# Shaping an antibody against Diedel

Our target was the Diedel protein of Drosophila melanogaster: ECCTSRELVEFKMDRGDCEAVRAIENYPNGCEVTICADGVAQLGAYCGQGSCNIFGCNCDGGCLSGDWSQEFVRRNQQYGIQIIKVTRLPF

Our starting binder was this antibody Fv: VH: QVQLVQSGAEVKKPGASVKVSCKASGYDFTVYGIHWVRQAPGQGLEWMGRIVPAEAIIKYAPRLQDRVTMTRDTSTSTVYMELSSLRSEDTAVYYCARGSSKHGLDYWGQGTTVTVSS VL: DVVMTQSPLSLPVTLGQPASISCKSSQSLLLRNGNNQLHWFQQRPGQSPRRLIYKVSNRASGVPDRFSGSGSGTDFTLKISRVEAEDVGVYYCMQKFNGTATFGQGTRLEIK

In silico complex, binder last:
């Protein structure tokens, strides 16, 4: 199994700072972030629970799982997240 | 009204540590990052790092990452910056500032003077 | 690491005359939708820094309209159309991106 899928989430925040959810600004009052399926910003090259090979496969513990952008919104309700666009990558 | 109030001045010897506090009020403490910036006498501003209190999401300046620790106490709306293995070059005014994606570093504390002298 | 370079570092100006401060970044600060995360701060003698201009050209509350910012990408400018005595201090540019921040060296504005 390979854990190479990720989601680019473009969103607005009512409160706080794009960096609080590891996002960057992409337009006035808007943020973007790449997340794994667990709704958390992608920190490494792949969305494995543990280490993967150089192709993003055979990840220790399998892939991170969940409802992607829906999980992102649930985890971050204190910021008032409003999804603008979601893009599954690679597409 | 947003306010950041810092702990008082400190005098330290080389090799010691210092812990500076920054108490926030007037906003939801957990959702904005608090940045630490220092200024040596007659010098410019040097960014030290940032903590976002809700989940303690921390980034440190690479030059300082081995000596700086940032923590928070959400029950008192306070962040702390601890700098260890102090040197005379660490003599500076230390500021905390609130991070805002809309406005940059929008509110600043009054500064805390730390003097490191042998 | 992003490096912010200001010029001049010392700027003596006659009262009532214009002043201009340059800030250059080692990497483009342009966001996908055209926004730049470049901010300007003023530090008067003996005071904490204060926000002056945010996102290149937006004046902070209470900042006189004689202050203006411009630029894009790697090259940014702060202008004061008519310098007043209260403008004495040090001006810093700062980029803020991906949870980190970097300041320029500062430009000391003085009345000559």
């Amino acid at each position: 199994e390979c854990c190479t899928s990720r989601e680019l989430v473009e969103f607005k925040m009512d409160r706080g700072d794009c960096e609080a959810v590891r996002a960057i600004e992409n337009y006035p009052n808007g943020c973007e972030v790449t997340i794994c399926a667990d709704g958390v910003a992608q920190l490494g090259a792949y969305c494995g629970q543990g280490s993967c090979n150089i192709f993003g496969c055979n990840c220790d513990g399998g892939c991170l799982s969940g409802d992607w952008s829906q999980e992102f919104v649930r985890r971050n309700q204190q910021y008032g997240i409003q999804i603008i666009k979601v893009t599954r990558l690679p597409f | 009204q947003v306010q950041l109030v810092q702990s008082g001045a400190e005098v330290k010897k080389p090799g010691a540590s210092v812990k500076v506090s920054c108490k926030a009020s007037g906003y939801d403490f957990t959702v904005y990052g608090i940045h630490w910036v220092r200024q040596a006498p007659g010098q410019g501003l040097e960014w030290m790092g940032r903590i976002v209190p809700a989940e303690a999401i921390i980034k440190y300046a690479p030059r300082l990452q081995d000596r700086v620790t940032m923590t928070r106490d959400t029950s008192t709306s306070t962040v702390y910056m601890e700098l260890s293995s102090l040197r005379s070059e660490d003599t500076a005014v230390y500021y905390c500032a609130r991070g805002s994606s809309k406005h940059g570093l929008d509110y600043w504390g009054q500064g805390t003077t730390v003097t490191v002298s042998s | 690491d992003v490096v912010m370079t200001q010029s001049p570092l010392s700027l003596p100006v006659t009262l009532g005359q214009p002043a201009s401060i340059s800030c250059k970044s080692s990497q483009s600060l342009l966001l996908r939708n055209g926004n730049n995360q470049l901010h300007w701060f003023q530090q008067r003698p003996g005071q904490s820094p204060r926000r002056l201009i945010y996102k290149v050209s937006n004046r902070a509350s209470g900042v006189p309209d004689r202050f203006s910012g411009s630029g894009s990408g790697t090259d940014f400018t702060l202008k004061i159309s008519r310098v007043e005595a209260e403008d004495v201090g040090v001006y810093y540019c700062m980029q803020k991106f991906n949870g980190t921040a970097t300041f320029g060296q500062g430009t000391r504005l003085e009345i000559k």

The site on Diedel spanned a loop from Arg15 to Asp17, helical residues Cys18 to Val21, and a stretch including Arg22, Glu25 and Asn29. Another helix contributed Arg75, Asn76, Gln78 and Tyr79.

All structures and binding effects here were predicted by a model, and none was measured. Binder residues carry the label VH or VL, and unlabelled residues belong to Diedel, with numbering sequential along each chain. Each mutant was built on the running best, initially the starting Fv, which the model could not place reliably on the target.

## Mutant 1

Given VH Ala54→Leu / VH Ser101→Tyr, the model expected binding as poor as before. The swaps added bulk to CDR-H2 and CDR-H3, but the Fv still had no reliable placement, so we had no contacts to interpret.

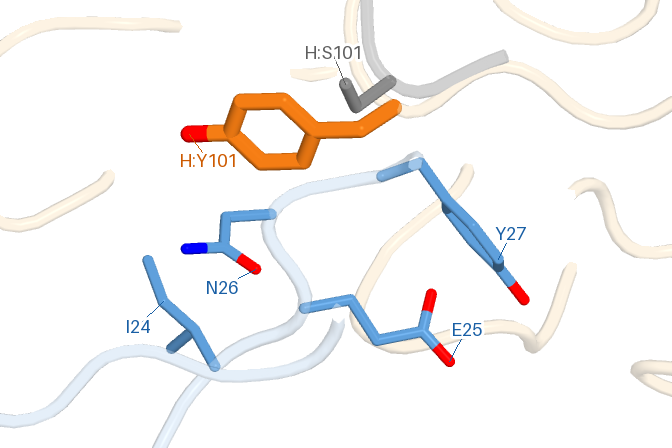
VH Ser101→Tyr near Diedel's Ile24 to Tyr27, with the earlier binder overlaid on the new pose, the old side chain gray, the new one orange and target residues blue. In every panel, a dashed line is a polar contact in that particular model; the text follows the consensus of the predictions, so the two can differ.

## Mutant 2

In predicted binding, VH Ser101→Asn / VL Asn98→Gln was neither a gain nor a loss. These somewhat longer polar side chains, in CDR-H3 and CDR-L3, left the pose uncertain.

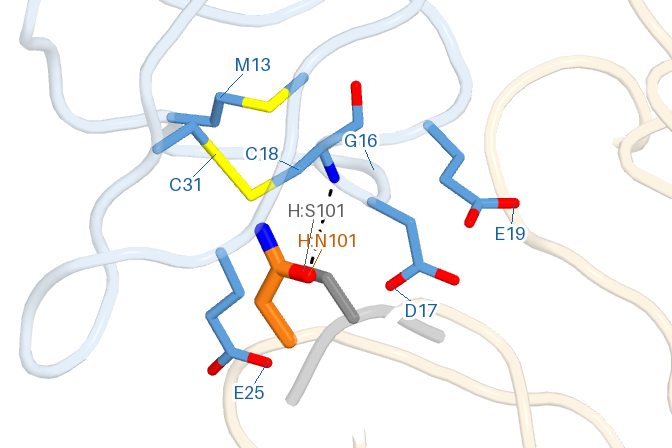
VH Ser101→Asn among Diedel's Met13, Gly16 to Glu19, Glu25 and Cys31.

## Mutant 3

After VH Ser101→Asn alone, the binder was predicted to hold on as poorly as the starting Fv. Trading a hydroxyl for an amide was not enough to settle it on Diedel.

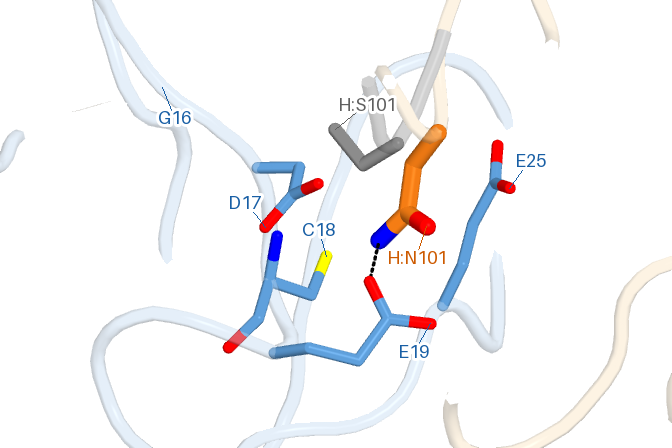
VH Ser101→Asn beside Diedel's Gly16 to Glu19 and Glu25.

## Mutant 4

Given VH Lys102→Asn / VL Lys96→Tyr, the model again expected equally poor binding. CDR-H3 and CDR-L3 each lost a positive charge, and no trustworthy pose emerged.

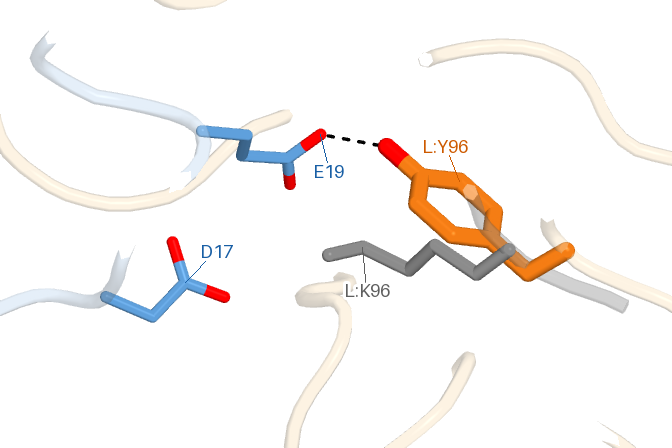
VL Lys96→Tyr with Diedel's Asp17 and Glu19.

## Mutant 5

In computed binding, VL Asn35→Leu was neither better nor worse. A hydrophobic side chain replaced an amide in CDR-L1 without resolving the placement, and the starting Fv remained the running best.

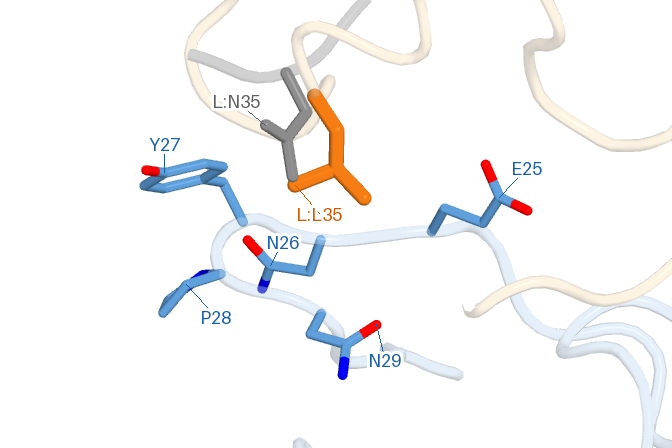
VL Asn35→Leu alongside Diedel's Glu25 to Asn29.

## Mutant 6

After VH Val52→Tyr / VH His103→Tyr, the binder was predicted to hold on far more tightly, and this became the running best. Now we had a pose to examine.

In CDR-H2, VH Tyr52 hydrogen-bonded to Asp17 and Glu19 and lay against both, as well as Ala20. Tyrosine suits such a patch because its ring offers a broad packing surface and its hydroxyl can donate to a carboxylate, whereas valine is short and nonpolar. VH Tyr103, in CDR-H3, made no lasting contact. That pointed to VH Tyr52 as the likelier contributor, but the swaps came together, so the gain belonged to the pair.

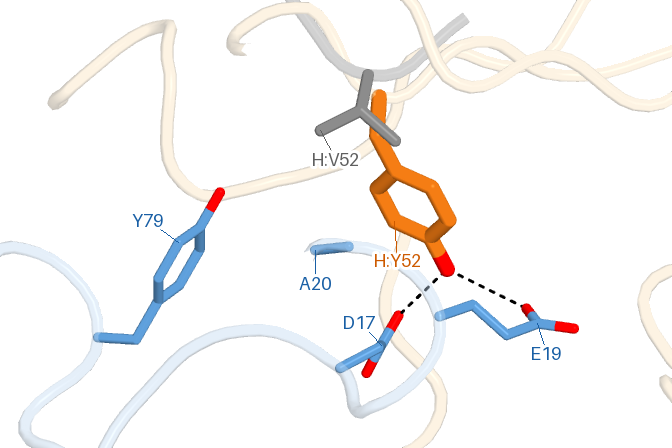
VH Val52→Tyr with Diedel's Asp17, Glu19, Ala20 and Tyr79.

## Mutant 7

Given VH Tyr52→Ala / VH Ser101→Asn, the model expected diminished binding, and neither swap was kept. VH Ala52 retained none of the tyrosine's contacts. VH Ser101 had hydrogen-bonded to Asp17 through backbone and side chain, while the asparagine made a backbone-to-backbone bond with Gly16 and rested against Asp17, Glu25 and Asn29.

The whole pose also moved, bringing VH Tyr32 onto Arg15 and Gly16 and breaking the salt bridge from VH Asp28 to Arg15. Losing the tyrosine anchor was a plausible cause, though it was not tested alone.

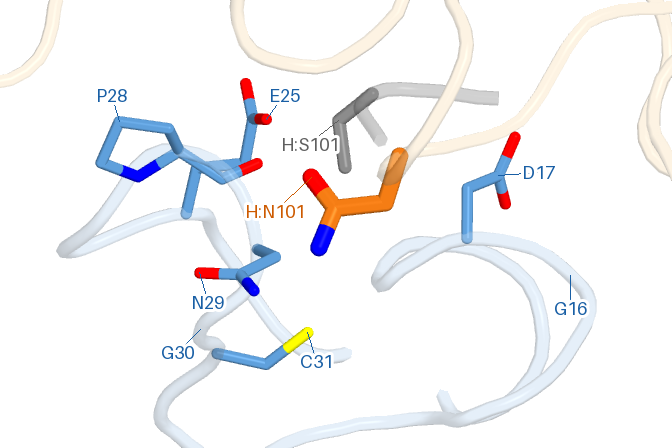
VH Ser101→Asn near Diedel's Gly16, Asp17, Glu25 and Asn29, with the earlier binder overlaid on the new pose.

## Mutant 8

In predicted binding, VH Glu55→Arg was a slight improvement, and it was carried forward. The glutamate in CDR-H2 had only grazed Arg22. Arginine, longer and rich in hydrogen-bond donors, bonded to Asn76 and the backbone of Arg75. This link to the helix probably explained the small gain.

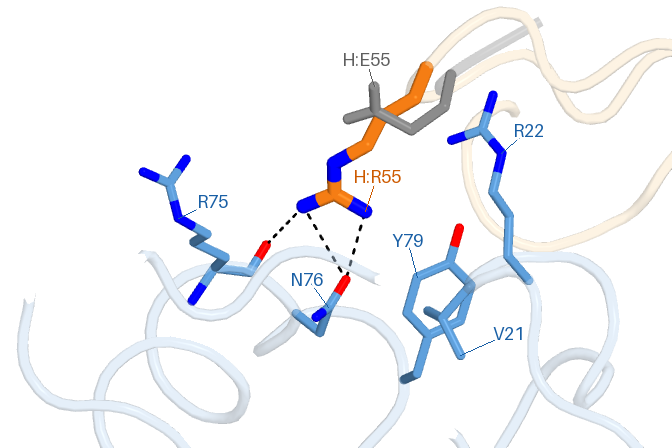
VH Glu55→Arg with Diedel's Val21, Arg22, Arg75, Asn76 and Tyr79.

## Mutant 9

After VH Ala56→Gly / VL Gly34→Arg, the modelled grip was slightly tighter, and both swaps entered the running best. Neither position, in CDR-H2 and CDR-L1 respectively, touched Diedel consistently before or after. Elsewhere, the salt bridges from VH Asp28 to Arg15 and VH Arg50 to Glu19 disappeared, as did VH Tyr52's hydrogen bond to Glu19. The contacts did not explain the gain.

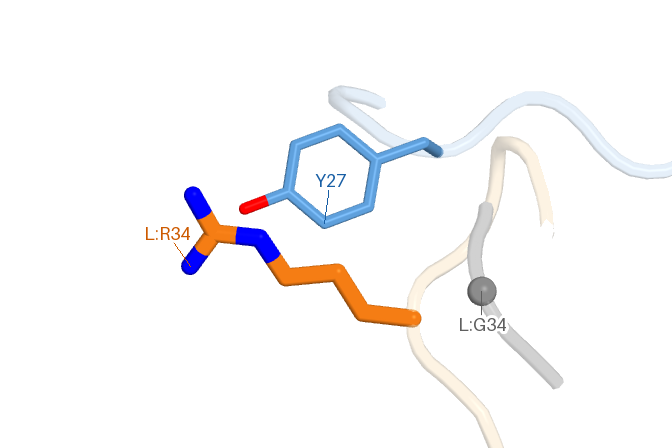
VL Gly34→Arg with Diedel's Tyr27.

## Mutant 10

Given VH Arg55→Asn / VL Leu31→Tyr, the model expected weaker binding, so the running best stood. The shorter VH Asn55 bonded to the backbone of Ala20 instead of reaching Arg75 and Asn76, and VH Ile57 lost its packing against Ala20. VL position 31, in CDR-L1, made no stable contact either way.

Bonds gained elsewhere, including those to Glu19, did not compensate. Letting go of the helix was a likely cost, although the VL swap may have contributed.

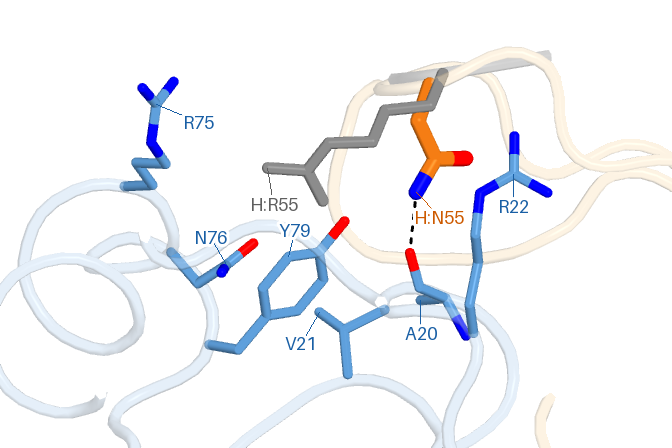
VH Arg55→Asn among Diedel's Ala20 to Arg22, Arg75, Asn76 and Tyr79.

## Mutant 11

In computed binding, VH Thr30→Phe was a large step backward, and it was dropped. This CDR-H1 position kept its backbone hydrogen bond to Tyr79, so we had to look further afield. VH Val31 left Gln78, VH Arg55 lost its bond to Arg75, and VL Gln37 lost one to Glu25, while salt bridges formed to Glu19 and Glu32. The bulky ring may have disturbed how its neighbours sat against the helix.

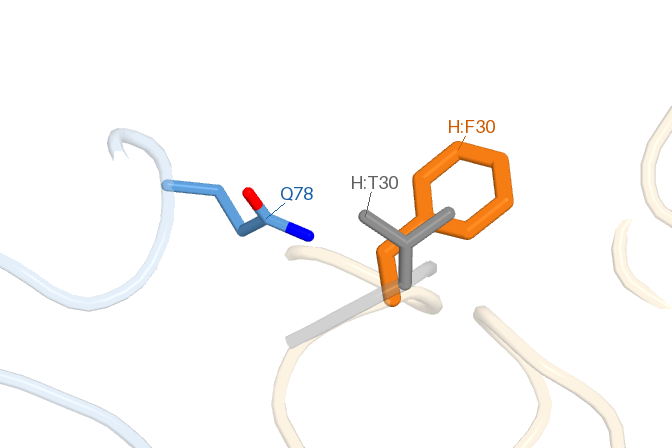
VH Thr30→Phe beside Diedel's Gln78.

## Mutant 12

After VH Ile57→Leu, the binder was predicted to hold on about as tightly, and isoleucine stayed. Both isomers nestled against Ala20 and Arg22, suggesting that this CDR-H2 position tolerated either branching pattern. Elsewhere, hydrogen bonds to Glu19 and Asn29 appeared as others to Tyr79 and Asp17 disappeared, with little net effect.

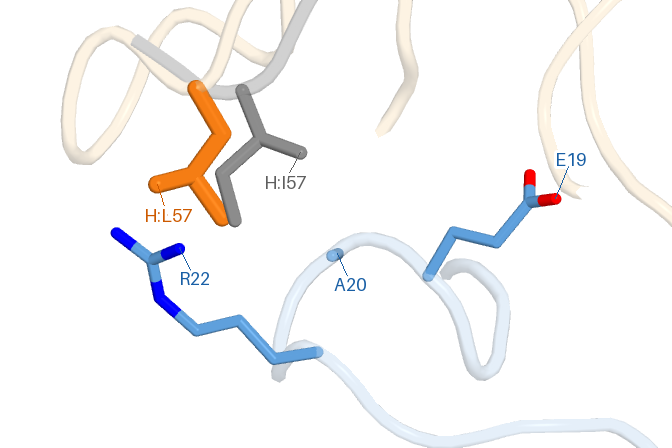
VH Ile57→Leu with Diedel's Glu19, Ala20 and Arg22.

## Mutant 13

Given VL Arg34→Val, the model expected essentially unaltered binding, and the swap was not kept. Arginine had made no persistent contact, and valine merely brushed Glu25. VL Lys96 gained a salt bridge to Glu25, while VH Ile57 moved from Ala20 to Val21. Apparently the charge at VL position 34 was dispensable.

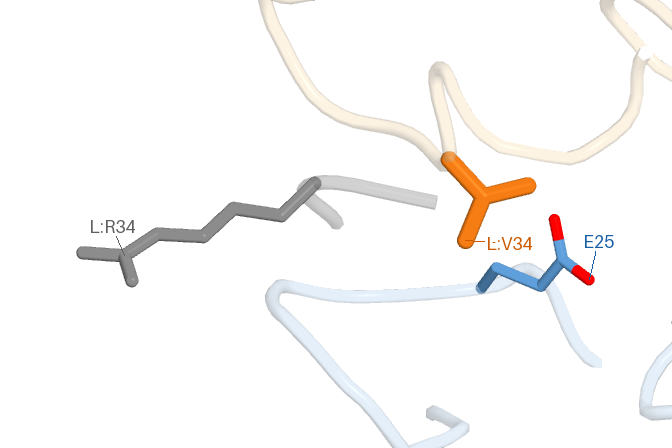
VL Arg34→Val near Diedel's Glu25, with the earlier binder overlaid on the new pose.

## Mutant 14

In predicted binding, VH Ser101→Asn / VL Arg34→Gly was roughly level with the running best, which stayed in place. VH Asn101 kept the backbone bond to Asp17 but replaced serine's side-chain bond with packing. VL Gly34, like the arginine, did not engage Diedel. The serine hydroxyl thus seemed replaceable, though restored bonds from VH Arg50 and VH Tyr52 to Glu19 could have masked a cost.

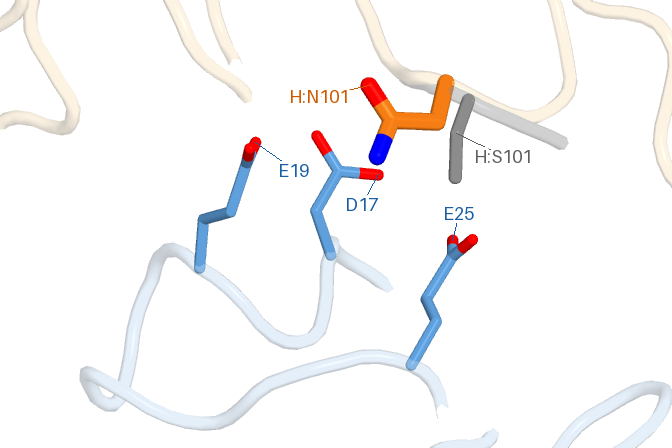
VH Ser101→Asn with Diedel's Asp17, Glu19 and Glu25.

## Mutant 15

After VH Thr30→Trp, the modelled hold was looser, and threonine stayed. Tryptophan preserved the backbone bond to Tyr79 and leaned on Gln78, and salt bridges to Arg15 and Glu19 returned elsewhere. Yet, as with phenylalanine, VH Val31 lost Gln78 and VL Gln37 lost Glu25. Both aromatics seemed to upset the fit, although size alone could not explain why the larger ring did less harm.

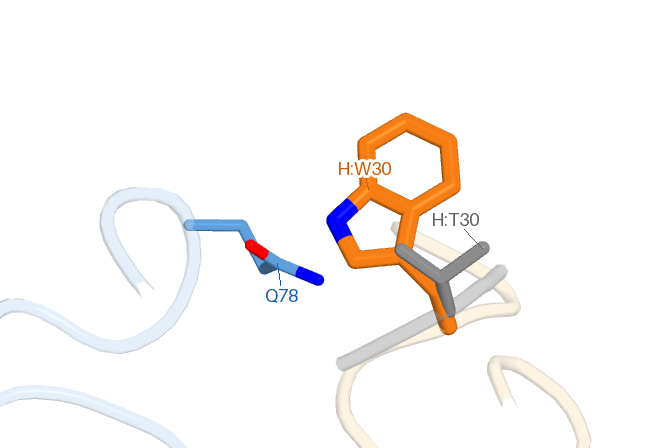
VH Thr30→Trp beside Diedel's Gln78.

## Mutant 16

Given VH Ser101→Arg, the model expected slightly improved binding, making this the running best. Arginine gave up serine's side-chain bond to Asp17 but kept the backbone one, lay along Asp17 and Asn29, and formed a salt bridge with Glu25. VL Lys96 also paired with Asp17, while VL Gln37 lost its bond to Glu25. A long, positive side chain probably complemented this acidic patch in a way that serine and asparagine could not.

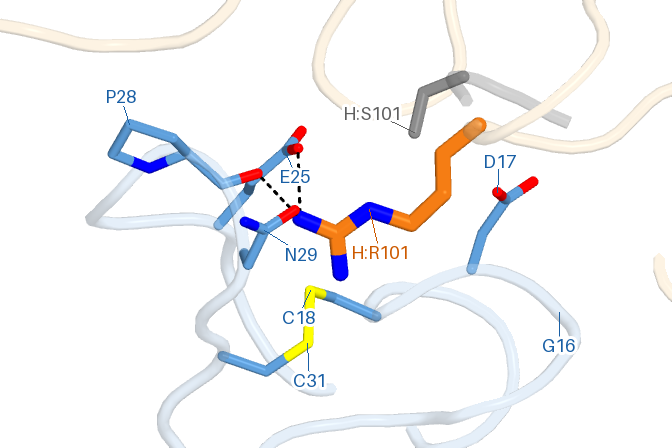
VH Ser101→Arg among Diedel's Gly16, Asp17, Glu25, Pro28 and Asn29.

## Mutant 17

In computed binding, VH Ser100→Gly was a step backward, and serine was retained. Either residue in this CDR-H3 position only skimmed Asp17, and VL Asn33 and VL Asn35 even gained hydrogen bonds to Glu25, so the contacts did not account for the loss. Glycine may have made the loop more flexible and costlier to order.

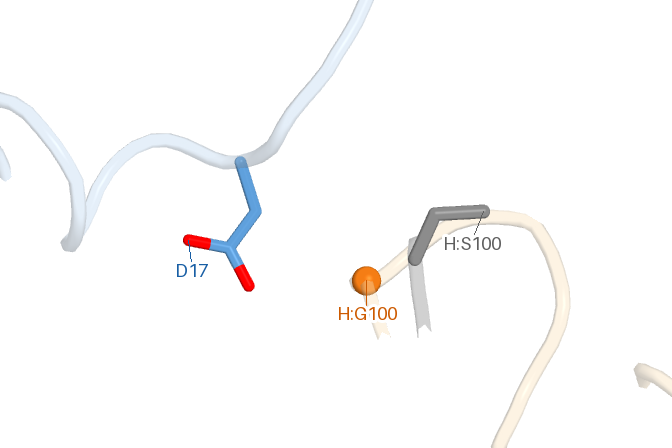
VH Ser100→Gly with Diedel's Asp17.

## What Diedel wanted from a binder

The best design overall was mutant 16: VH: QVQLVQSGAEVKKPGASVKVSCKASGYDFTVYGIHWVRQAPGQGLEWMGRIYPARGIIKYAPRLQDRVTMTRDTSTSTVYMELSSLRSEDTAVYYCARGSRKYGLDYWGQGTTVTVSS VL: DVVMTQSPLSLPVTLGQPASISCKSSQSLLLRNRNNQLHWFQQRPGQSPRRLIYKVSNRASGVPDRFSGSGSGTDFTLKISRVEAEDVGVYYCMQKFNGTATFGQGTRLEIK

It carried VH Val52→Tyr / VH Glu55→Arg / VH Ala56→Gly / VH Ser101→Arg / VH His103→Tyr / VL Gly34→Arg. Its predicted binding was far better than the starting Fv's, although the model was only moderately confident of the interface.

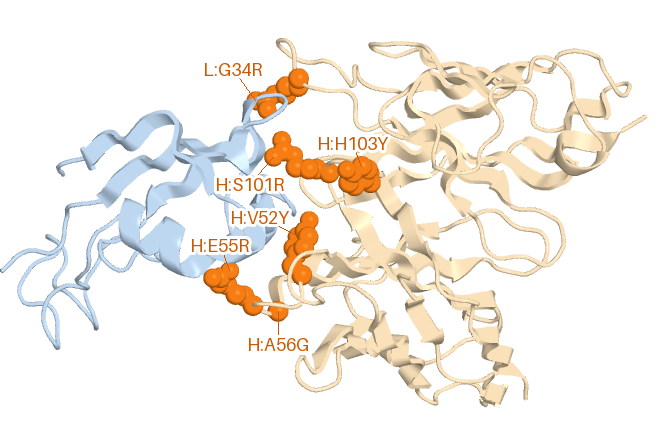
The final complex, with Diedel pale blue, the binder pale orange and side chains that differ from the start as orange spheres.

The predictions favored a binder that met Diedel's acidic patch with an aromatic hydrogen-bond donor and positive charge. VH Tyr52, which arrived together with VH Tyr103, covered Asp17, Glu19 and Ala20, while VH Arg101 paired with Glu25 and VL Lys96 with Asp17. Nearby, either isoleucine or leucine served at VH position 57 against Ala20 and Arg22.

Along the helix from Arg75 to Tyr79, they favored a long donor, arginine, at VH position 55 and the compact threonine at VH position 30, whose backbone bonded to Tyr79 while VH Val31 rested on Gln78 and Arg15.

They disfavored aromatics at VH position 30, glycine at VH position 100, and the paired swaps that shortened VH Tyr52 or VH Arg55. Extra bonds alone were a poor guide: the salt bridge from VH Arg50 to Glu19 returned in several mutants, and none was predicted to bind better than the running best.